The target is a DNA polymerase beta domain-containing protein from Cyanophyceae.

Target sequence: MDLSSDILITRLREHAPIWSERFGVRSLRMFGSWARGTATPGSDVDLLVEFEGPATARRFYGLQLFLEDLLQQPIDLVTERALREELRSSVEADAITL

Starting nanobody, numbered sequentially along the chain: QVQLQESGGGLVQAGGSLRVSCAASGRTLSNNIVAWFRQAPGKEREFLAAMGPSGYARYGDSVRGRFTISRDYAKNSVDLQLDGLRPEDTAVYYCAALDIYLPRPNSYGFDYWGQGTQVTVSS

This is the structural model for those sequences.
């Protein structure tokens, strides 16, 4: 079975009630190679998260582990506050809202 | 209602191995993300490894290649095999669990923690 961006997006959206409520996620967006359709097997799934409150280590790490287990793919999880300024416009151009 | 209990700690010579186990009373860990941490005196709690319900494993950089996390379905436990132990691995080892199907809107991250099991590595 070939993994595709559409499969990842479908799984993420199907589980949105869990990851949004359980981890207090205000928004989750996919960017990077999977969002552009240029990913290869083993590419990290790049996700941009905004939490409803503080991005505590427990919240951040719990979400990351949940998503890695859900997708069976390595996750590169970045908060809105941690996103480097010089990368922001390119990330915003690629992002797919989940 | 979930109580986590670590076991398998003890004293071991450098280069040796131990297996620590995390089990729950009263319910299965099959729907849980389970993680192992350790804390040495005077240091911050350090992430070691975690395993999701579907078996995806994540390891901390400092222990990659030496420690292995696994589920034991017969014992309803999540175990951490500690190989190539060094004196700096001396710490209390803790497990933690998050039940992904129980809504906890005011509690983000890990829901349950064990009391810890001591691992001491002599030179």
């Amino acid at each position: 079975m070939d993994l595709s961006s559409d499969i990842l997006i479908t799984r993420l959206r199907e589980h949105a009630p869990i990851w949004s409520e359980r981890f207090g996620v205000r928004s989750l967006r996919m960017f990077g190679s999977w969002a552009r359709g240029t990913a290869t097997p083993g590419s990290d799934v790049d996700l941009l998260v905004e939490f409803e409150g503080p991005a505590t280590a427990r919240r951040f790490y719990g979400l990351q582990l949940f998503l890695e287990d859900l997708l069976q793919q390595p996750i590169d999880l970045v908060t809105e506050r941690a996103l480097r300024e010089e990368l922001r416009s390119s990330v915003e151009a690629d992002a797919i809202t989940l | 209602q979930v109580q986590l209990q670590e076991s398998g700690g003890g004293l071991v010579q450098a280069g040796g191995s131990l297996r620590v186990s995390c089990a729950a009373s009263g319910r299965t860990l099959s729907n849980n993300i389970v993680a192992w941490f350790r804390q040495a005196p005077g240091k911050e709690r350090e992430f070691l490894a975690a395993m999701g319900p579907s078996g995806y494993a994540r390891y901390g950089d400092s222990v990659r290649g030496r420690f292995t996390i696994s589920r034991d379905y017969a014992k309803n436990s999540v175990d951490l095999q500690l190989d190539g132990l060094r004196p700096e691995d001396t710490a209390v080892y803790y497990c933690a669990a998050l039940d992904i199907y129980l809504p906890r809107p005011n509690s983000y991250g890990f829901d349950y923690w064990g009391q810890g099991t001591q691992v001491t590595v002599s030179s």

All structures and binding outcomes here are computed, not measured.

## Design 1: Leu102Gln

Problem: Leu102, in the binder's CDR3 loop, hydrogen-bonds through its backbone to target Arg22. How would you describe the predicted impact of Leu102Gln on binding?

Solution: Negligible, most likely, so the starting design remains the current lead. The pose shifts, leaving Gln102 grazing target Arg58. Binder Asp111 gains a salt bridge to that arginine, perhaps offsetting lost packing around target Arg22 and Phe23.

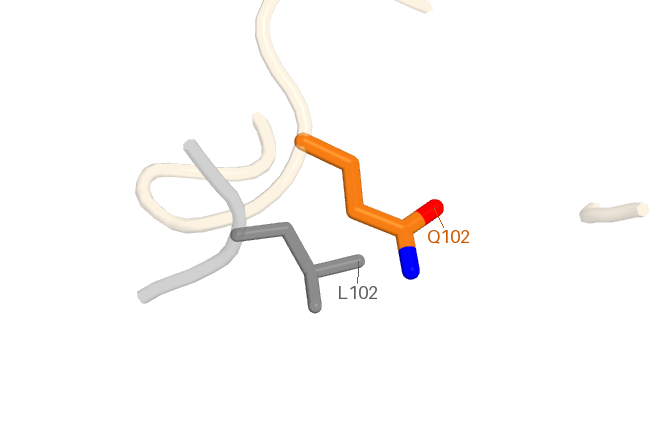
Leu102Gln, with the old binder overlaid on the new pose and no target residue near enough to draw; close-ups show old side chains gray, new ones orange and target residues blue. These views use one predicted model apiece and draw its polar contacts as dashes; the text goes by what most predictions agree on, which may be fewer bonds.

## Design 2: Tyr56Ile

Problem: Binder Tyr56, in CDR2, rests against target Glu68, Gln72 and Gln73. Could Tyr56Ile cost the binder some of its grip?

Solution: Yes, the predicted grip loosens, and no reliable pose emerges. A short, branched side chain probably cannot replace tyrosine's broad ring and polar tip.

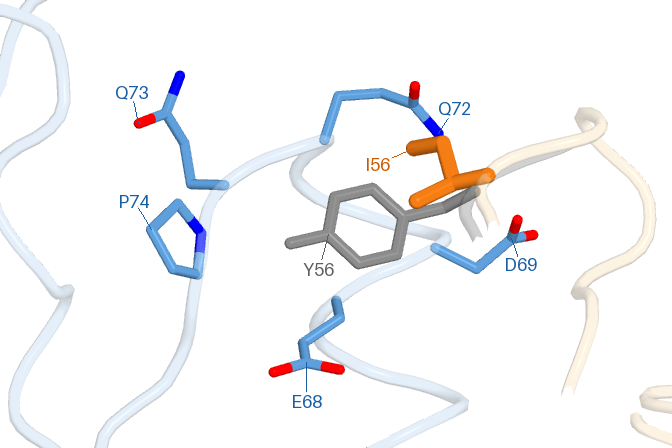
Tyr56Ile, overlaid on the earlier pose near target Glu68, Gln72 and Gln73.

## Design 3: Ser107Ile + Phe110Ile

Problem: In CDR3, Ser107 brushes target Arg22, and Phe110 brushes target Arg58, Tyr61 and Leu65. With Ser107Ile + Phe110Ile, does the binder become less sticky?

Solution: Yes, it is predicted to be less sticky, with an uncertain pose. Such faint contacts do not explain the loss, and neither change can be singled out.

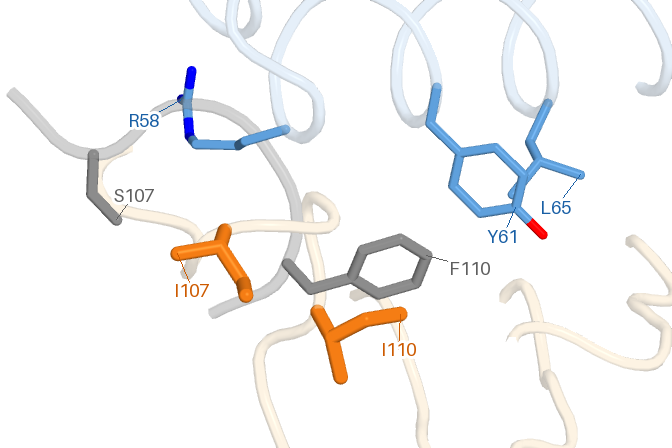
Ser107Ile + Phe110Ile, with target Arg58, Tyr61 and Leu65.

## Design 4: Arg58Phe + Leu102Phe

Problem: The binder's Arg58, in CDR2, lies along target Gln64, Leu65 and Glu68, forming a salt bridge with the last. Leu102's backbone bonds to target Arg22. Does Arg58Phe + Leu102Phe retain less affinity than the current lead?

Solution: Yes, far less is predicted, and no dependable pose is found. Phenylalanine cannot pair with Glu68's charge, a plausible cause, although Leu102Phe may contribute.

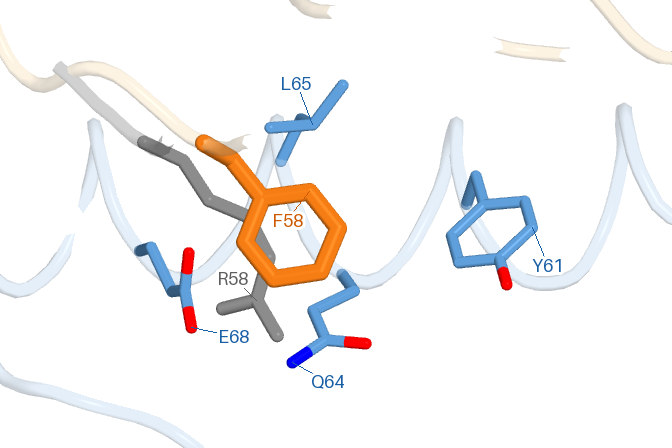
Arg58Phe, with target Gln64, Leu65 and Glu68.

## Design 5: Pro103Arg + Ser107Tyr

Problem: Pro103 and Ser107, both in CDR3, only skim target Arg22. Is Pro103Arg + Ser107Tyr a gain, a loss or neutral for binding?

Solution: A predicted gain, and this becomes the current lead. Arg103 forms a salt bridge with target Glu21, while Tyr107 still only skims Arg22 and some packing against target Leu65 is lost. The charge pair may help, but neither change is tested alone.

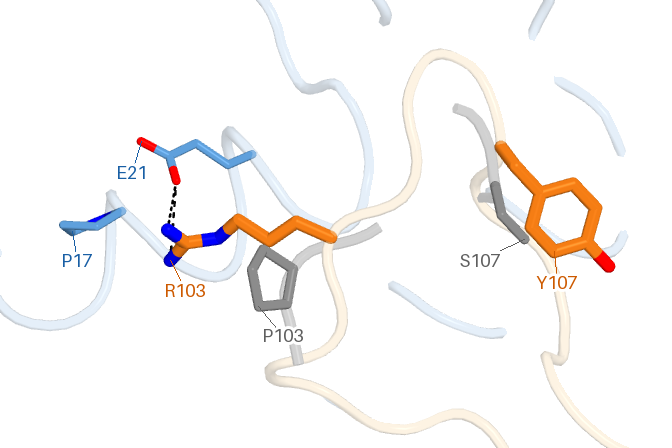
Pro103Arg + Ser107Tyr, with target Pro17 and Glu21.

## Design 6: Tyr56Phe

Problem: Binder Tyr56 now contacts target Glu68, Asp69, Gln72 and Gln73, with a backbone hydrogen bond to Asp69. How does Tyr56Phe alter the interaction?

Solution: The modelled interaction is diminished. Phe56 keeps all those contacts and adds target Pro74, so contacts do not explain the result. The missing hydroxyl may suit these polar surroundings.

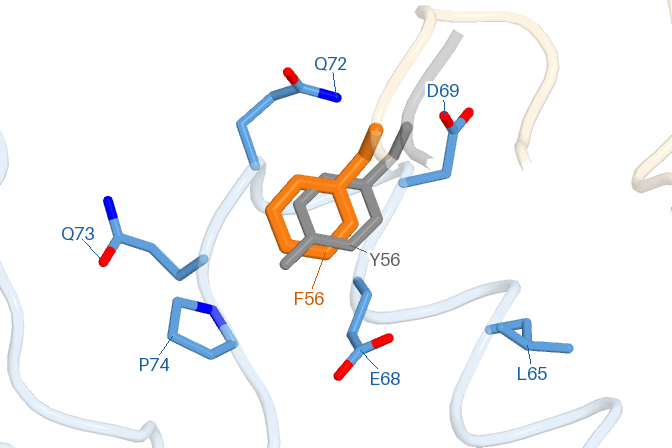
Tyr56Phe, with target Glu68, Asp69, Gln72, Gln73 and Pro74.

## Design 7: Gly52Pro + Arg58Glu

Problem: In the binder's CDR2, Gly52 grazes target Leu65 and Asp69, while Arg58 touches target Gln64 and pairs with Glu68. What impact would you expect from Gly52Pro + Arg58Glu?

Solution: Strongly negative, most likely, with no trustworthy pose. Glutamate would put a negative charge beside Glu68, and proline may also strain the loop.

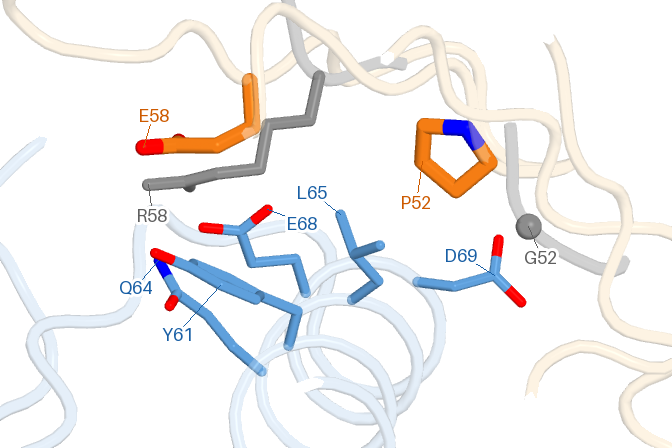
Gly52Pro + Arg58Glu, with target Gln64, Leu65, Glu68 and Asp69.

## Design 8: Gly109Asp

Problem: Gly109, in CDR3, makes a backbone hydrogen bond to target Arg22. Could Gly109Asp weaken the binder's grip?

Solution: No, the predicted grip stays about as before, and the change is not kept. Asp109 forms a salt bridge with target Arg58, but the bond from this position to Arg22 disappears, as does binder Arg103's bridge to Glu21. Gains and losses appear to cancel.

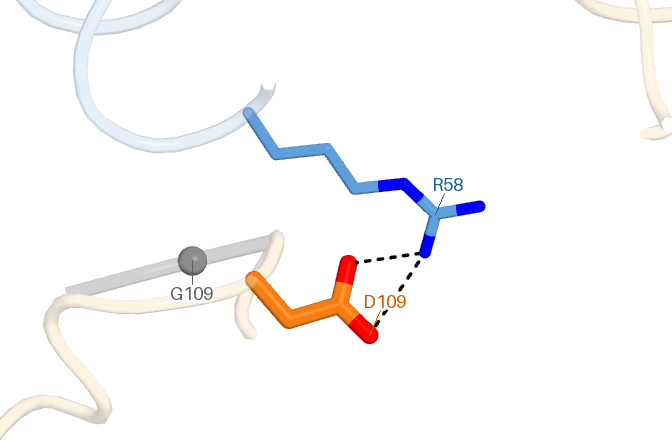
Gly109Asp, with target Arg58.

## Design 9: Gly52Asn + Phe110Tyr

Problem: Binder Gly52 lightly touches target Leu65 and Asp69, and Phe110 now has no consistent target contact. Does Gly52Asn + Phe110Tyr make the binder less sticky?

Solution: Yes, much less sticky by prediction, and the pose is unresolved. Both replacements of Gly52 accompany large losses, hinting at little room there, though neither comes alone.

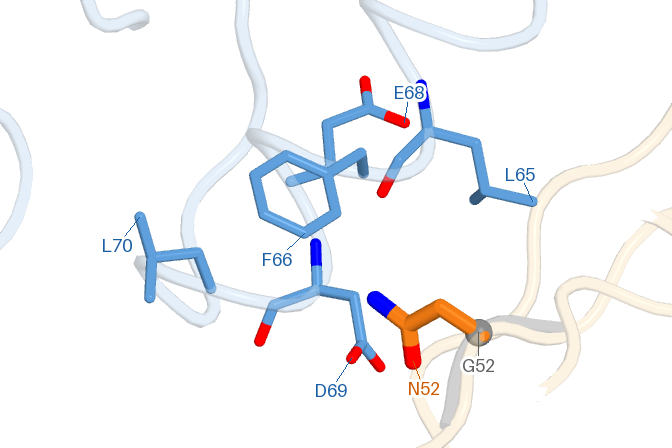
Gly52Asn, overlaid on the earlier pose near target Leu65, Phe66 and Asp69.

## Design 10: Gly55Asn + Arg58Phe

Problem: In CDR2, Gly55's backbone bonds to target Asp69, and binder Arg58 contacts target Gln64 and Glu68. Does Gly55Asn + Arg58Phe hold less affinity than the current lead?

Solution: Yes, its predicted affinity is far lower, without a credible pose. Again the charge facing Glu68 is removed, and replacing glycine may also disturb the turn beside Asp69.

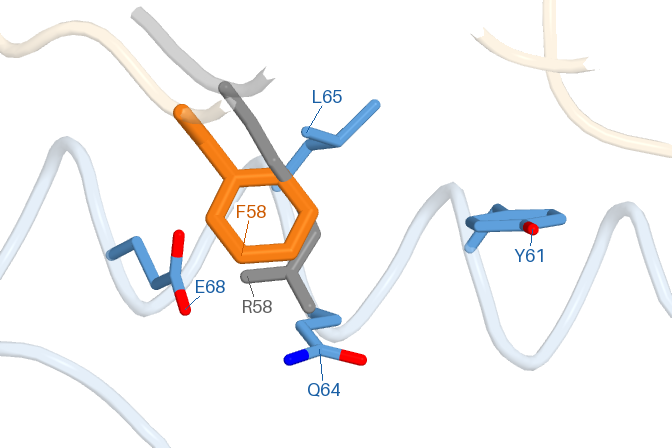
Arg58Phe, beside target Tyr61, Gln64, Leu65 and Glu68.

## Design 11: Leu98Asp

Problem: Leu98, in CDR3, nestles against target Arg22 and Phe23. Would you label Leu98Asp a gain, a loss or neutral?

Solution: A predicted loss. Asp98 forms a salt bridge with Arg22, but both it and binder Tyr108 lose touch with Phe23, and binder Ile33 leaves target Phe66. Nonpolar packing seems worth more here than a charge pair.

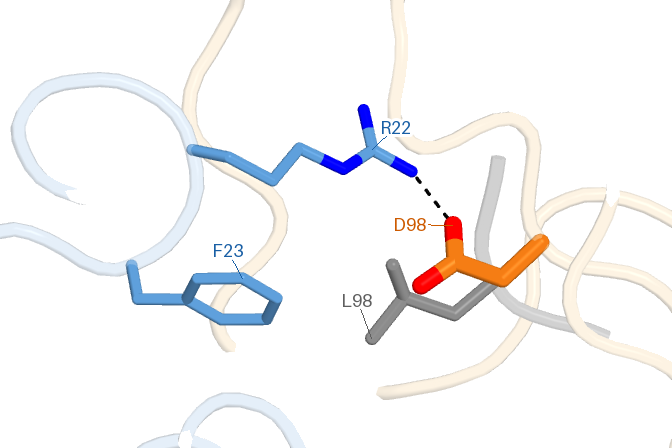
Leu98Asp, with target Arg22 and Phe23.

## Design 12: Gly109Asp + Phe110Tyr

Problem: Binder Gly109 bonds through its backbone to target Arg22, while Phe110 makes no lasting contact. How does Gly109Asp + Phe110Tyr alter the interaction?

Solution: The modelled interaction is enhanced, giving a new current lead. Asp109 forms a salt bridge with target Arg58 and Tyr110 leans against it, although binder Arg103 loses its bridge to Glu21. Since Gly109Asp alone is neutral, tyrosine appears to tip the balance, at least alongside Asp109.

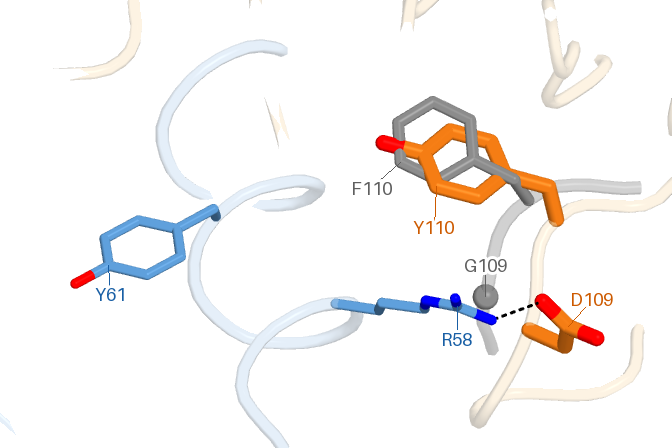
Gly109Asp + Phe110Tyr, with target Arg58 and Tyr61.

## Design 13: Asn106Gly

Problem: Asn106, in CDR3, makes only glancing contact with target Arg22. How would you describe the impact of Asn106Gly?

Solution: Positive, most likely, and it becomes the current lead. Gly106 has no steady contact itself, but binder Arg103 regains Glu21, and the backbones of Leu102 and Tyr107 bond to Arg22, as other loop contacts fall away. Glycine's flexibility may let the loop settle more favorably.

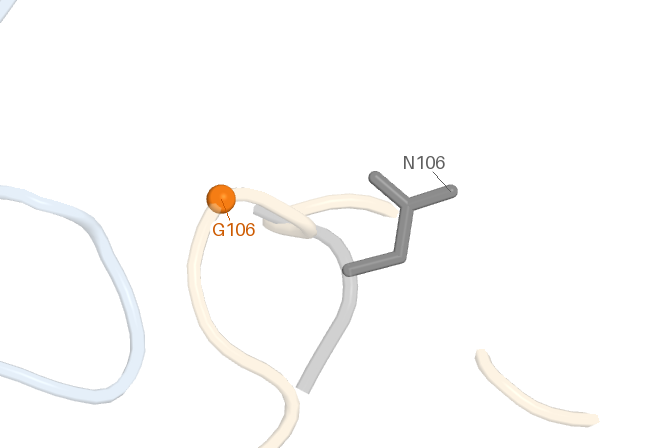
Asn106Gly, with the old binder overlaid on the new pose and no target residue near enough to draw.

## Design 14: Arg58Lys + Arg103Met

Problem: Binder Arg58 touches target Gln64 and pairs with Glu68, while Arg103 pairs with target Glu21. Could Arg58Lys + Arg103Met loosen the grip?

Solution: No, the computed grip is essentially unchanged, and the current lead stands. Lys58 preserves the Glu68 salt bridge and touches Leu65. Met103 lies against target Ile18, Glu21 and Arg22, so packing may substitute for charge there.

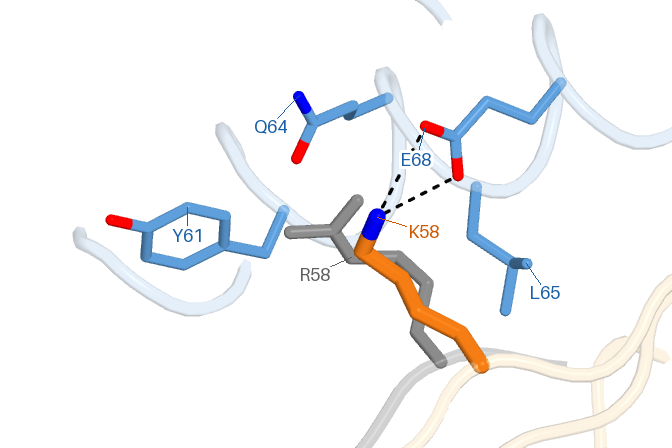
Arg58Lys, with target Gln64, Leu65 and Glu68.

## Design 15: Asp109Glu

Problem: Binder Asp109 now has both a salt bridge to target Arg58 and a backbone bond to target Arg22. With Asp109Glu, does the binder become less sticky?

Solution: Yes, it is predicted to be far less sticky. Glu109 only brushes target Arg58, and both it and Tyr107 lose their bonds to Arg22. The charge is the same, so the extra carbon probably upsets the loop's fit.

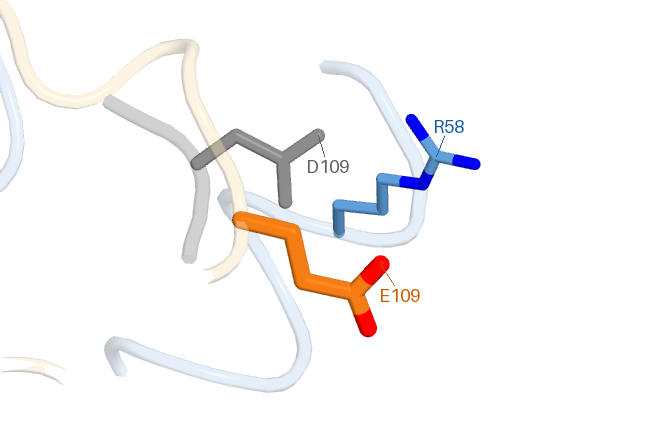
Asp109Glu, with target Arg58.

## Design 16: Arg58Met + Asp99Leu

Problem: Binder Arg58 contacts target Gln64 and Glu68, and the backbone of Asp99, in CDR3, bonds to target Arg22. Does Arg58Met + Asp99Leu retain less affinity than the current lead?

Solution: Yes, much less is expected, and the pose is unreliable. Methionine is long but lacks the charge that lysine preserves. Asp99Leu may share responsibility.

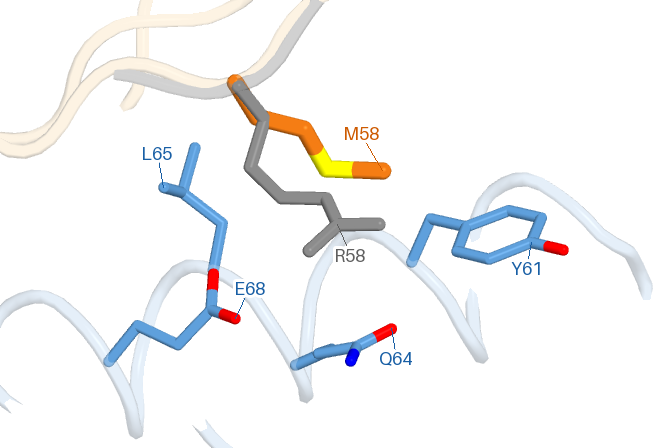
Arg58Met, overlaid on the earlier pose near target Gln64, Leu65 and Glu68.

## Design 17: Pro53Ile + Ser54Asp

Problem: In CDR2, Pro53 grazes target Asp69, and Ser54 hydrogen-bonds to it through both backbone and side chain. Is Pro53Ile + Ser54Asp a gain, a loss or neutral?

Solution: A large predicted loss, with no convincing pose. Aspartate would replace a hydrogen-bond donor with a charge that repels Asp69, and removing proline may reshape the turn.

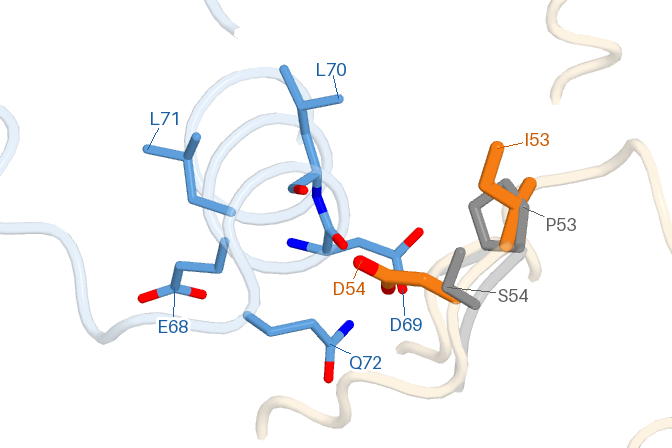
Pro53Ile + Ser54Asp, overlaid on the earlier pose near target Glu68, Asp69 and Gln72.

## Design 18: Tyr56Trp + Tyr101Trp

Problem: Binder Tyr56 spans target Glu68, Asp69, Gln72 and Gln73, while Tyr101, in CDR3, rests on target Ile18. How does Tyr56Trp + Tyr101Trp alter the interaction?

Solution: The predicted interaction is greatly diminished. Trp56 reaches Pro74 but loses Asp69 and Gln72, Trp101 loses Ile18, and several CDR3 contacts with Arg22 vanish. One or both larger rings probably fit poorly.

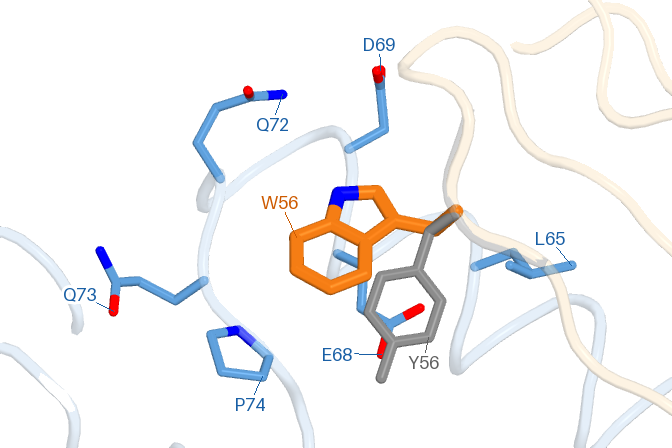
Tyr56Trp, with the old binder overlaid on the new pose near target Glu68, Asp69, Gln73 and Pro74.

## Design 19: Pro53Tyr + Leu98Glu

Problem: Binder Pro53 skims target Asp69, and Leu98 sits against target Arg22 and Phe23. What impact would you expect from Pro53Tyr + Leu98Glu?

Solution: Strongly negative, most likely, and no clear pose emerges. As with Leu98Asp, an acid beside Phe23 is a plausible problem, though Pro53Tyr may also matter.

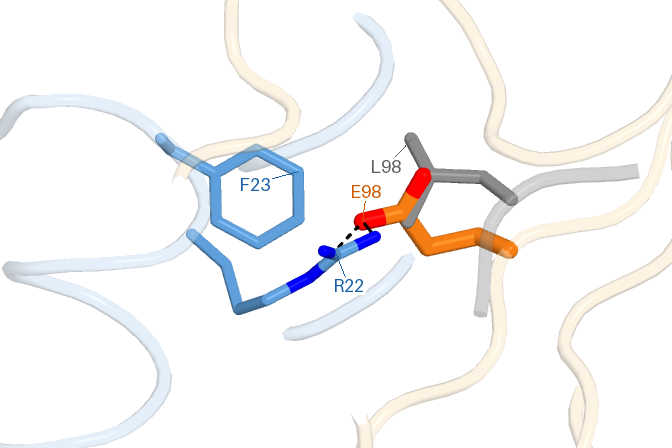
Leu98Glu, with target Arg22 and Phe23.

## What the target wants

The best design is Design 13, carrying Pro103Arg + Asn106Gly + Ser107Tyr + Gly109Asp + Phe110Tyr. It is predicted to bind far better than the start, with a confidently modelled interface.

Final sequence: QVQLQESGGGLVQAGGSLRVSCAASGRTLSNNIVAWFRQAPGKEREFLAAMGPSGYARYGDSVRGRFTISRDYAKNSVDLQLDGLRPEDTAVYYCAALDIYLRRPGYYDYDYWGQGTQVTVSS

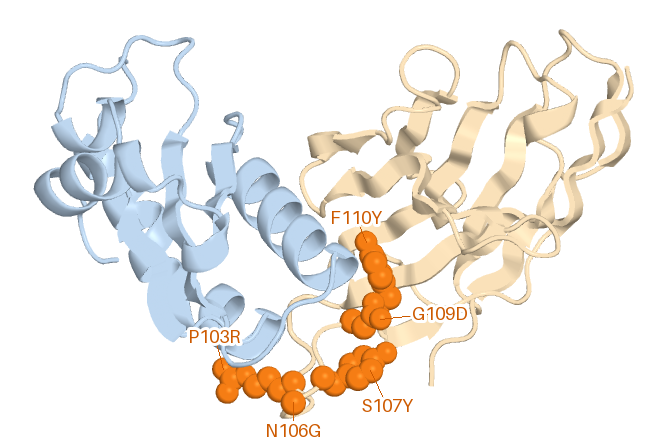
The final complex, with the target pale blue, the binder pale orange and side chains that differ from the start as orange spheres.

Along the target helix bearing Glu68 and Asp69, the predictions favor a positive side chain at binder position 58, a small hydrogen-bond donor at 54 and tyrosine at 56. Binder Ile33 and Ile100 provide nonpolar cover for target Phe66, as Leu98 and Tyr108 do for target Phe23.

In CDR3, they favor a loop that surrounds target Arg22 with backbone hydrogen bonds and a salt bridge from Asp111, apparently helped by glycine at 106. Aspartate at 109 pairs with target Arg58 and does best with tyrosine at 110. Position 103 seems to accept either arginine or methionine near target Glu21.

The predictions disfavor an acid at binder position 98, glutamate at 109, and isoleucine or phenylalanine at 56. On the weaker evidence of paired changes, they also discourage removing the positive charge at 58, placing tryptophans at 56 and 101, and altering the CDR2 turn from Gly52 to Gly55.